# Fitting a nanobody to the strands of a BsuPI domain

Exposed β-strands pose an awkward chemical problem. Their backbones offer hydrogen bonds only to a well-aligned partner, and their side chains can put charged, polar and greasy groups close together. Here the target is an intracellular proteinase inhibitor BsuPI domain-containing protein from Halobacteria, and the site mixes glutamates and threonines with valines and leucines.

Target sequence: MLDATLTVEPGEAGLALRLTVENTGDGPVSLSFSDGQRAEFVVERPDGGEVWRWSEGRSFTMALGNEELRPGETREFEATWEGAESGEYVVRGWLVAREADAEAEMRVTV

Starting nanobody: QVQLVESGGGLAQAGGSLRLSCAASGRISSSTVFAWFRQPPGKEREFVAAGYFSFGLTYYADSVKGRFTISRDNAKNTVYLQMNSLKPEDTAVYYCAAGERPITSNERYYDYWGQGTQVTVSS

Predicted complex (target, then binder):
Amino acid sequence: MLDATLTVEPGEAGLALRLTVENTGDGPVSLSFSDGQRAEFVVERPDGGEVWRWSEGRSFTMALGNEELRPGETREFEATWEGAESGEYVVRGWLVAREADAEAEMRVTV
Amino acid sequence: QVQLVESGGGLAQAGGSLRLSCAASGRISSSTVFAWFRQPPGKEREFVAAGYFSFGLTYYADSVKGRFTISRDNAKNTVYLQMNSLKPEDTAVYYCAAGERPITSNERYYDYWGQGTQVTVSS
């Protein structure tokens, strides 16, 4: 079982986002990835309009990936939403592995 | 080290309002994040609201959005939870919490906790 935590703080270039995934279960979790991307972050307006996506404009290797997360282990993924403007948003973050539902969201006012 | 003392709890009618206060003292900085959590009867403690006030960031649980407001009086080092449109489901012990960046709903990121104050909303 994976537990996902989303945290937000100010950074030098905008809002710093972090997704922390922990295996809270008793056994190892295998994670399969279709390419070099490991996590995704999006920012949406409360009514669902997407205003930013971390992967947009980024390149990833085409290689398949496999990782194992043993009980109590964590993985951390970071992104910066540059030029964040005042307003109300929903921030979402998730692992892009097929085997695990590790996602979190935060409704934040900037 | 930070000390937190809640006050302002009590009995309210459904549809009414209460204002909780959290007096904070000790080593408080611009990177200190304040939060409110609550524990309903027979349920686990749950996130209510958080503020990273030096940077104008606030975060609310969906269940209280639009009804509750977290705020801070910088001159008094006091954090407030204004609770409007109260429902019986809001009945809980409310806790003030503090941590150093970041803002989050995960209670494990908050190192300092108050003693709690009871809020009871009758129908």

Every structure here is predicted, and every binding outcome comes from scoring a modelled interface, not from a measurement. Numbering runs sequentially along each chain and follows no antibody scheme.

The starting nanobody uses two of its binding loops. CDR3 lies along the target from Thr5 to Glu9, while CDR2 meets target Pro10, Leu15 and the stretch from Met106 to Val110. In the nanobody's framework, Asp62 and Lys65 form salt bridges with target Arg107 and Glu88, respectively. Each trial makes a substitution in the current lead, the best design so far.

## Trial 1: P102V

Replacing Pro102 in CDR3 with valine gives a design predicted to bind more tightly, and it becomes the current lead. Both residues rest against target Thr7 and Glu9, while the binder's Tyr52 loses its contact with that glutamate. The contacts do not explain the gain, though valine's preference for an extended backbone may suit a loop running beside a strand.

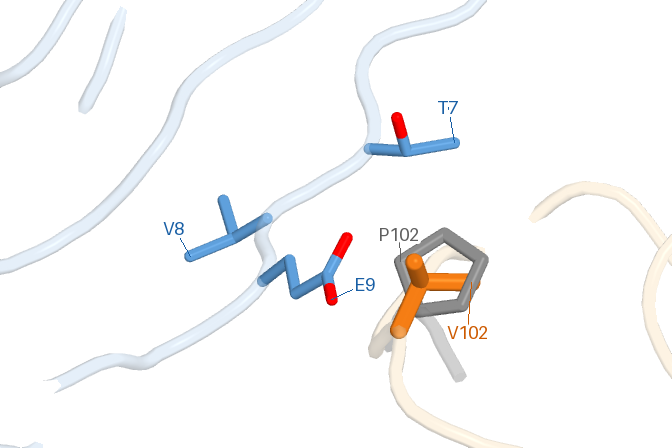
P102V beside target Thr7, Val8 and Glu9, with the old side chain in gray, the new one in orange and target residues in blue. In every panel, a dashed line is a polar contact in that particular model; the text goes by what most predictions agree on, which may be fewer bonds.

## Trial 2: T104V

With valine in place of Thr104 in CDR3, the nanobody is predicted to bind far more weakly. Threonine hydrogen-bonds to the backbone of target Leu6 and lies against Thr7, whereas the variant cannot be placed reliably. Valine has nearly the same shape but no hydroxyl, which points to the hydrogen bond as the important feature.

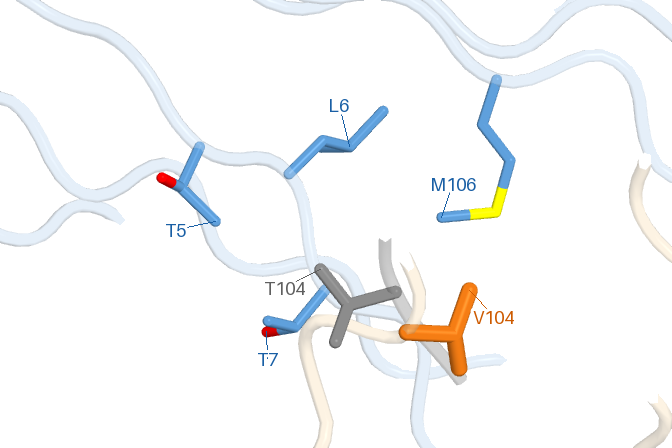
T104V laid onto the earlier design's pose, with target Thr5, Leu6, Thr7 and Met106.

## Trial 3: F55L

Changing Phe55 in CDR2 to leucine makes predicted binding much weaker. The phenyl ring sits against target Pro10, and without it no dependable binding arrangement emerges. Aromatic faces pair well with proline rings, and branched leucine probably cannot supply the same flat surface.

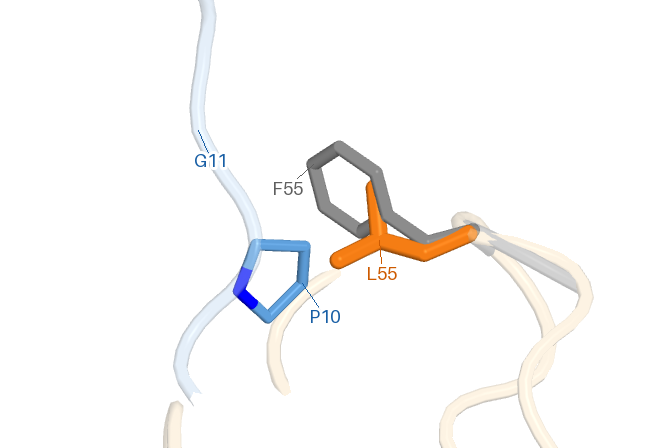
F55L laid onto the earlier design's pose, near target Pro10 and Gly11.

## Trial 4: Y52M

The variant with methionine for Tyr52 in CDR2 is predicted to bind far more weakly. In the current lead this tyrosine also touches target Pro10, but the variant's position on the target is uncertain. A flexible chain may be a poor replacement for a rigid ring beside that proline.

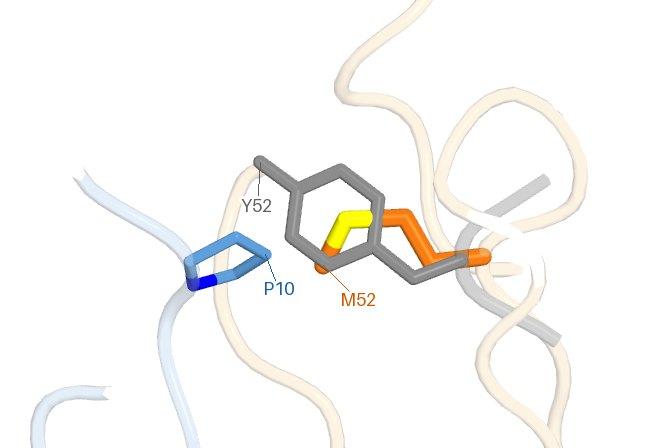
Y52M beside target Pro10.

## Trial 5: L57P

Proline in place of Leu57 in CDR2 sharply weakens predicted binding. Leucine nestles among target Pro10, Val108 and Val110, and the variant yields no trustworthy complex. Proline has less reach and constrains the backbone, so lost hydrophobic contact and a distorted loop are both plausible causes.

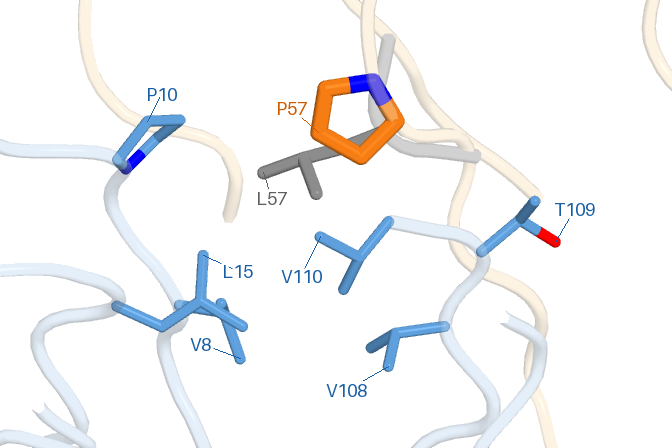
L57P among target residues including Pro10, Leu15, Val108 and Val110.

## Trial 6: T58D

When Thr58 in CDR2 becomes aspartate, the design is predicted to bind more weakly. The backbone hydrogen bond to target Thr109 survives, so the contacts offer no explanation. Aspartate's low preference for strands, or its negative charge near an acidic target, could be responsible.

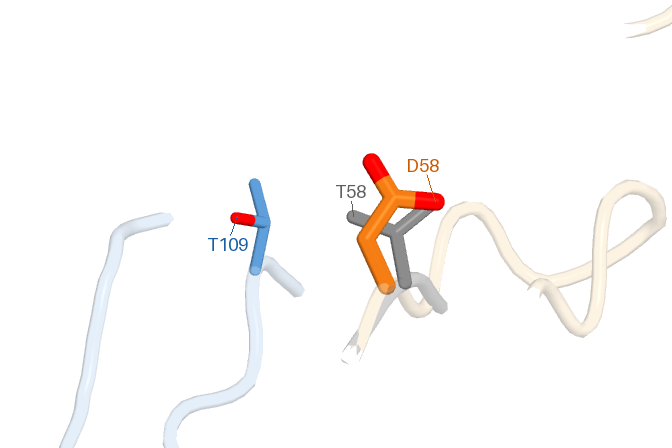
T58D beside target Thr109.

## Trial 7: T104S

Serine at CDR3 position 104 gives a nanobody predicted to bind much more weakly. It keeps a hydroxyl that could in principle reach the backbone of target Leu6, yet no reliable pose results. A hydroxyl alone therefore seems insufficient: threonine's methyl group may orient it or help with packing against target Thr7.

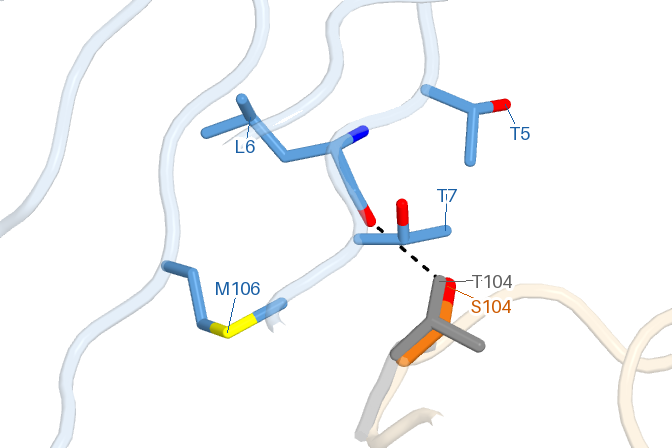
T104S with target Thr5, Leu6, Thr7 and Met106.

## Trial 8: N106A

Trimming Asn106 in CDR3 to alanine leaves predicted binding about the same, and the current lead stays. Asparagine touches and hydrogen-bonds to target Thr5, which alanine only grazes. The salt bridge from the binder's Arg108 to target Glu22 also disappears. Polar contacts compete with water, which may be why these losses cost so little here.

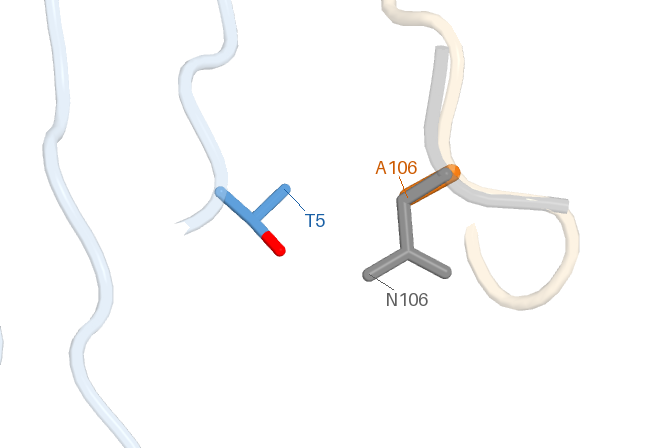
N106A beside target Thr5.

## Trial 9: T104Q

With glutamine replacing Thr104 in CDR3, the design is predicted to bind far more weakly. Threonine's contacts with target Leu6 and Thr7 give way to a complex too uncertain to interpret. Glutamine can form hydrogen bonds, but its polar group sits farther from the backbone. Together with valine and serine, it suggests that this position needs both a hydroxyl and a compact, branched shape.

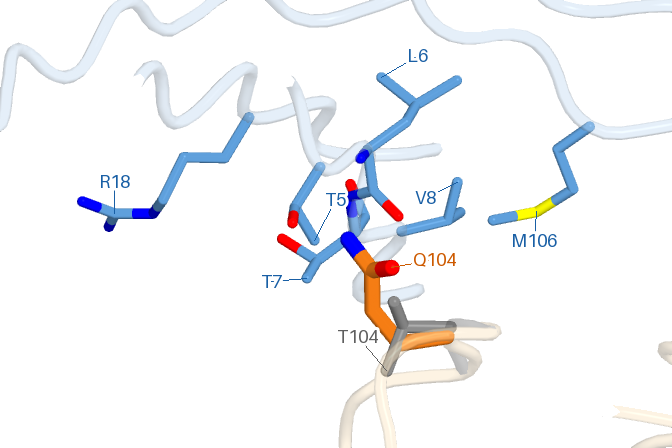
T104Q laid onto the earlier design's pose, with target Thr5 to Val8, Arg18 and Met106.

## Trial 10: R101K

The variant with lysine for Arg101 in CDR3 is predicted to bind about as tightly as the current lead and is not carried forward. Both side chains only brush target Val8, Glu9 and Pro10. Exchanging one positive residue for another at so loose a contact probably disturbs little.

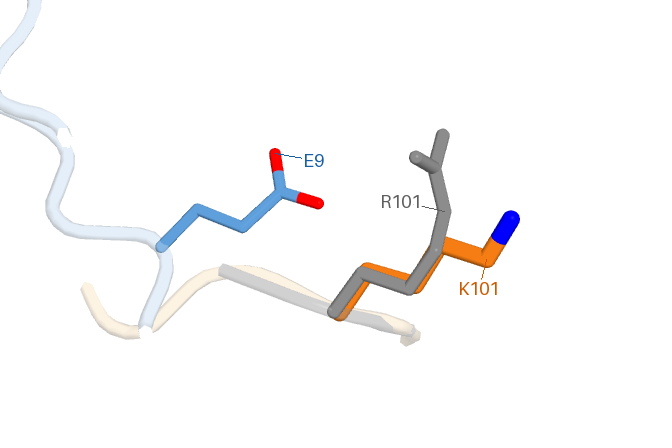
R101K near target Glu9.

## Trial 11: I103A

Shortening Ile103 in CDR3 to alanine greatly weakens predicted binding. Isoleucine presses against target Val8 while their backbones hydrogen-bond, and the variant has no convincing placement. Alanine has the same backbone groups, so the larger side chain likely supplies packing that holds the pairing in place.

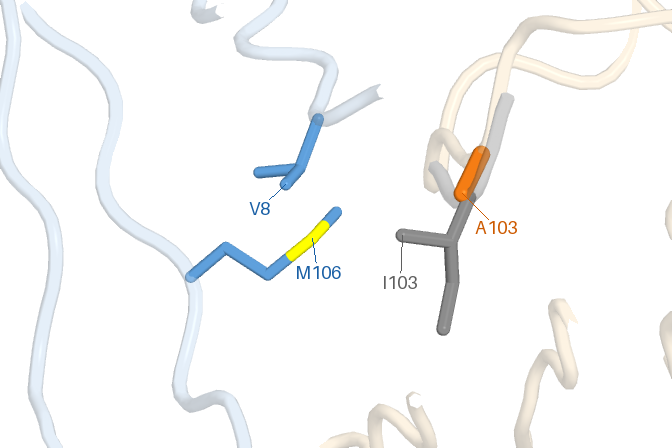
I103A with target Val8 and Met106.

## Trial 12: F55Y

With tyrosine replacing Phe55 in CDR2, the nanobody is predicted to bind more tightly, and F55Y joins P102V in the current lead. The ring still lies against target Pro10, which fits the aromatic preference suggested by F55L. The added hydroxyl has no evident partner, so the contacts leave the gain unexplained.

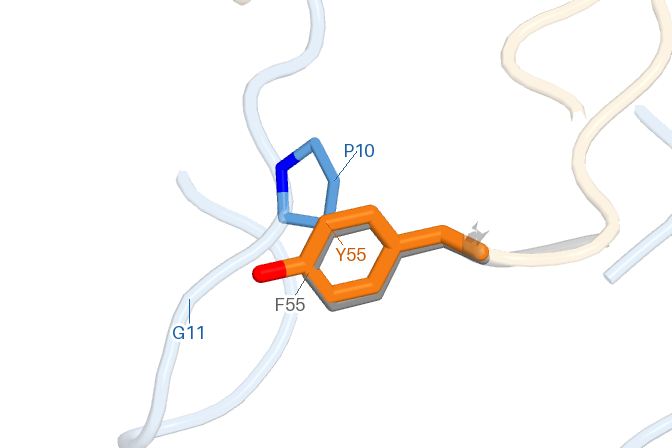
F55Y beside target Pro10 and Gly11.

## Trial 13: Y109Q

Exchanging Tyr109 in CDR3 for glutamine gives a design predicted to bind more weakly. Tyrosine leans on target Thr7, while glutamine merely skims target Arg18. The binder's Thr104 gains a hydrogen bond to target Thr7, but its Thr58 and Asn106 lose theirs to target Thr109 and Thr5. The ring may help steady the wider interface.

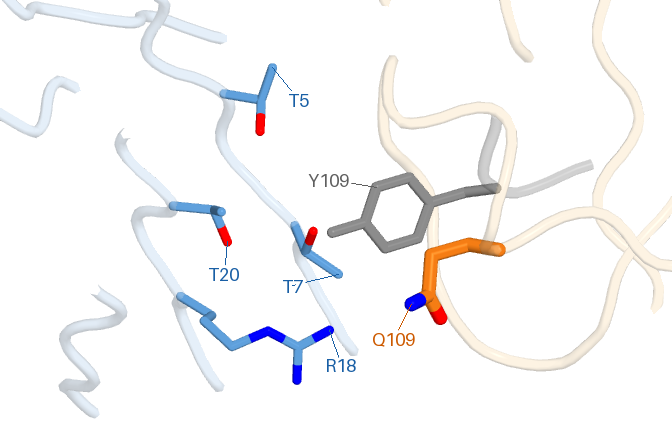
Y109Q with target Thr5, Thr7, Arg18 and Thr20.

## Trial 14: Y109L

Leucine at the same CDR3 position also weakens predicted binding. It preserves the contact with target Thr7, although the binder's Asn106 again loses its hydrogen bond to target Thr5. That bond looked dispensable in N106A, so a likelier reading is that neither leucine nor glutamine reproduces tyrosine's broad, flat surface.

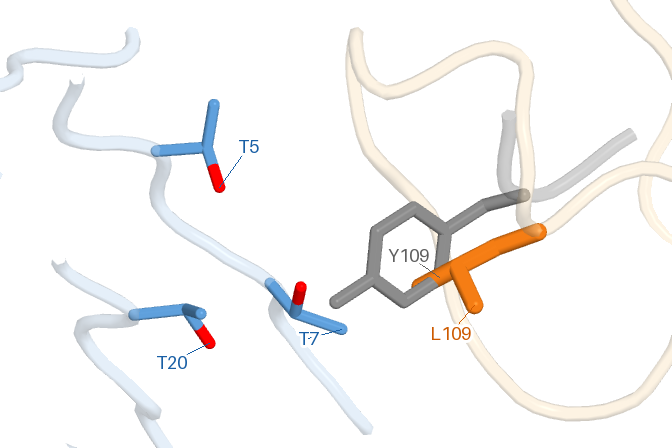
Y109L with target Thr5, Thr7 and Thr20.

## Trial 15: R108N

When Arg108 in CDR3 becomes asparagine, the nanobody is predicted to bind more weakly. Arginine forms a salt bridge with target Glu22, whereas asparagine makes no consistent contact. It probably lacks both the reach and the charge to engage that carboxylate.

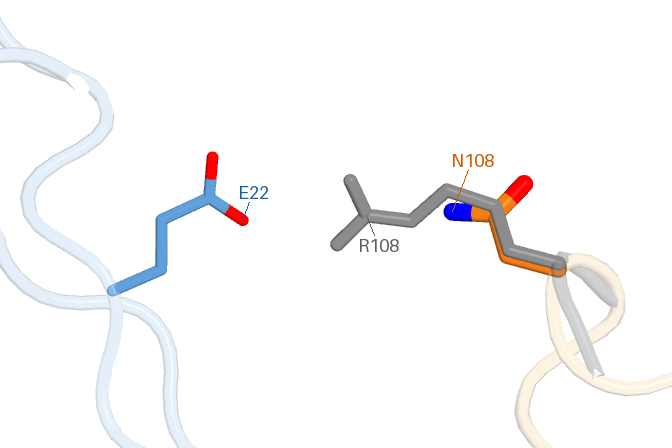
R108N near target Glu22.

## Trial 16: G56R

Putting arginine in place of Gly56 in CDR2 leaves predicted binding essentially unchanged, so glycine stays. Either residue makes only glancing contact with target Thr109 and Val110. Even against an acidic protein, extra positive charge seems to offer little without a partner.

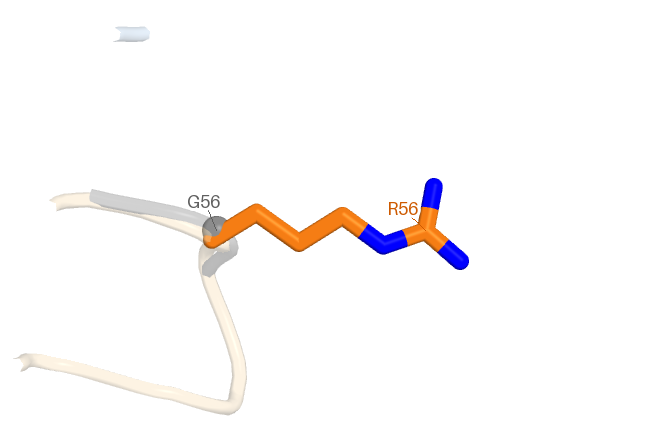
G56R, with no target residue close enough to be drawn.

## Trial 17: R108S

The design with serine for Arg108 in CDR3 is predicted to bind more weakly. The salt bridge to target Glu22 goes, and serine finds no lasting partner. The binder's Thr58 and Asn106 also lose their hydrogen bonds to target Thr109 and Thr5. Both substitutions here suggest a preference for a long, positive side chain, although N106A lost the same bridge without a clear cost, so it may not be the whole explanation.

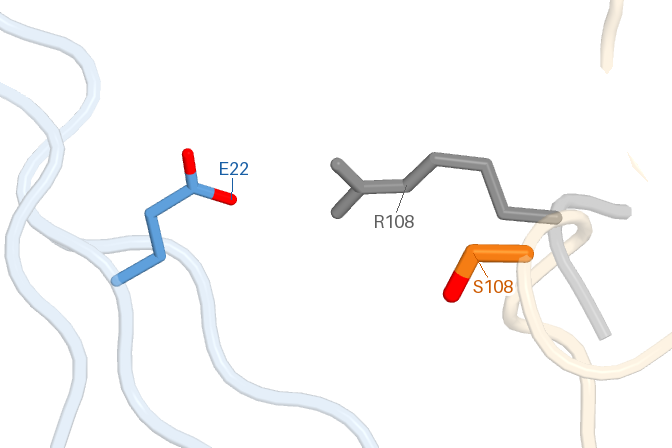
R108S near target Glu22.

## Trial 18: L57S

Changing Leu57 in CDR2 to serine makes predicted binding far weaker. Leucine covers target Pro10 and Val110 in the current lead, and the variant cannot be positioned with confidence. Serine imposes none of proline's backbone constraints, so the loss of leucine's hydrophobic bulk is the simplest inference that fits both.

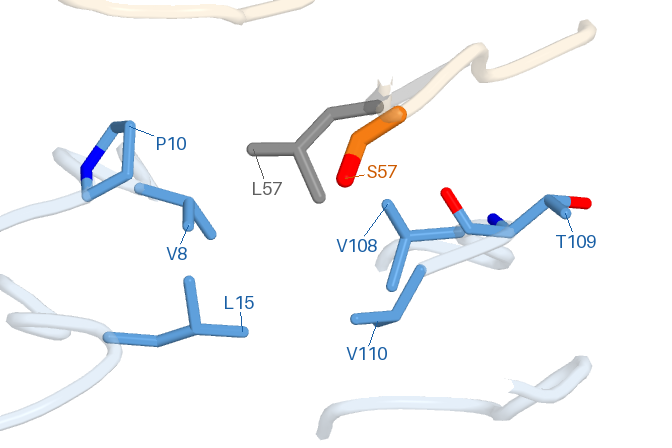
L57S laid onto the earlier design's pose, with target residues including Pro10, Leu15, Val108 and Val110.

## Trial 19: Y59M

With methionine replacing Tyr59 in CDR2, the design is predicted to bind more tightly and becomes the current lead. Old and new side chains both meet target Met106. Flexible methionine may fit that nonpolar neighbor more closely, but the unchanged contact cannot settle the question.

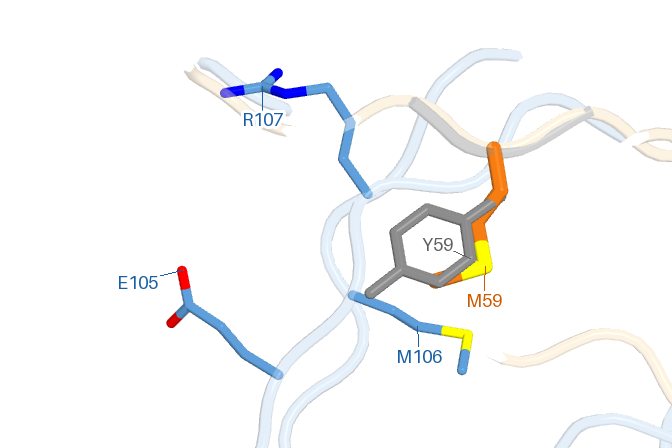
Y59M beside target Glu105, Met106 and Arg107.

## The design with P102V, F55Y and Y59M

The best design overall carries these three substitutions. It is predicted to bind far more tightly than the starting nanobody, with moderate confidence in the modelled interface.

Final sequence: QVQLVESGGGLAQAGGSLRLSCAASGRISSSTVFAWFRQPPGKEREFVAAGYFSYGLTMYADSVKGRFTISRDNAKNTVYLQMNSLKPEDTAVYYCAAGERVITSNERYYDYWGQGTQVTVSS

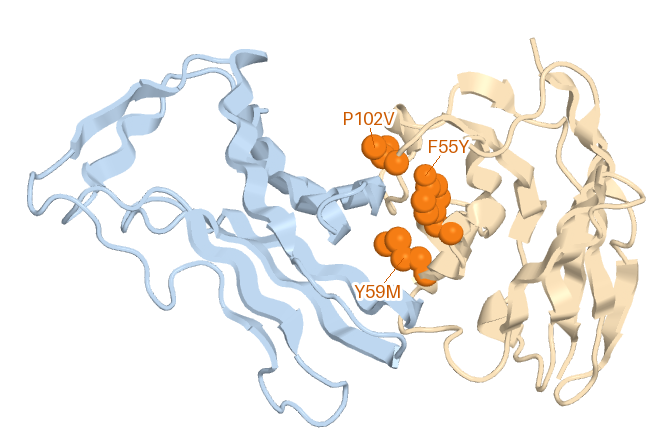
The whole final complex, with the target in pale blue, the binder in pale orange and the side chains changed by P102V, F55Y and Y59M as orange spheres.

## What this target wants from a binder

The predictions favor a binder that pairs its backbone with target Val8 and Thr109 and supports that pairing with well-fitted side chains. In CDR3, that means a run of β-branched residues: Val102 against target Thr7 and Glu9, Ile103 against target Val8, and Thr104 hydrogen-bonded to the backbone of target Leu6. Farther along, they favor Arg108 facing target Glu22 and the ring of Tyr109 over target Thr7.

In CDR2, the favored arrangement surrounds target Pro10 with aromatic Tyr52 and Tyr55 and hydrophobic Leu57, which also reaches target Val110. Threonine is preferred to aspartate at binder position 58, and Met59 suits target Met106. Binder positions 56, 101 and 106 each tolerate the one substitution tried, without benefit.

The predictions argue most strongly against replacing the binder's Thr104, removing its rings at 52 or 55, or shrinking its hydrophobic side chains at 57 or 103. The substitutions they reward keep the same target partners and change the side chain that meets them.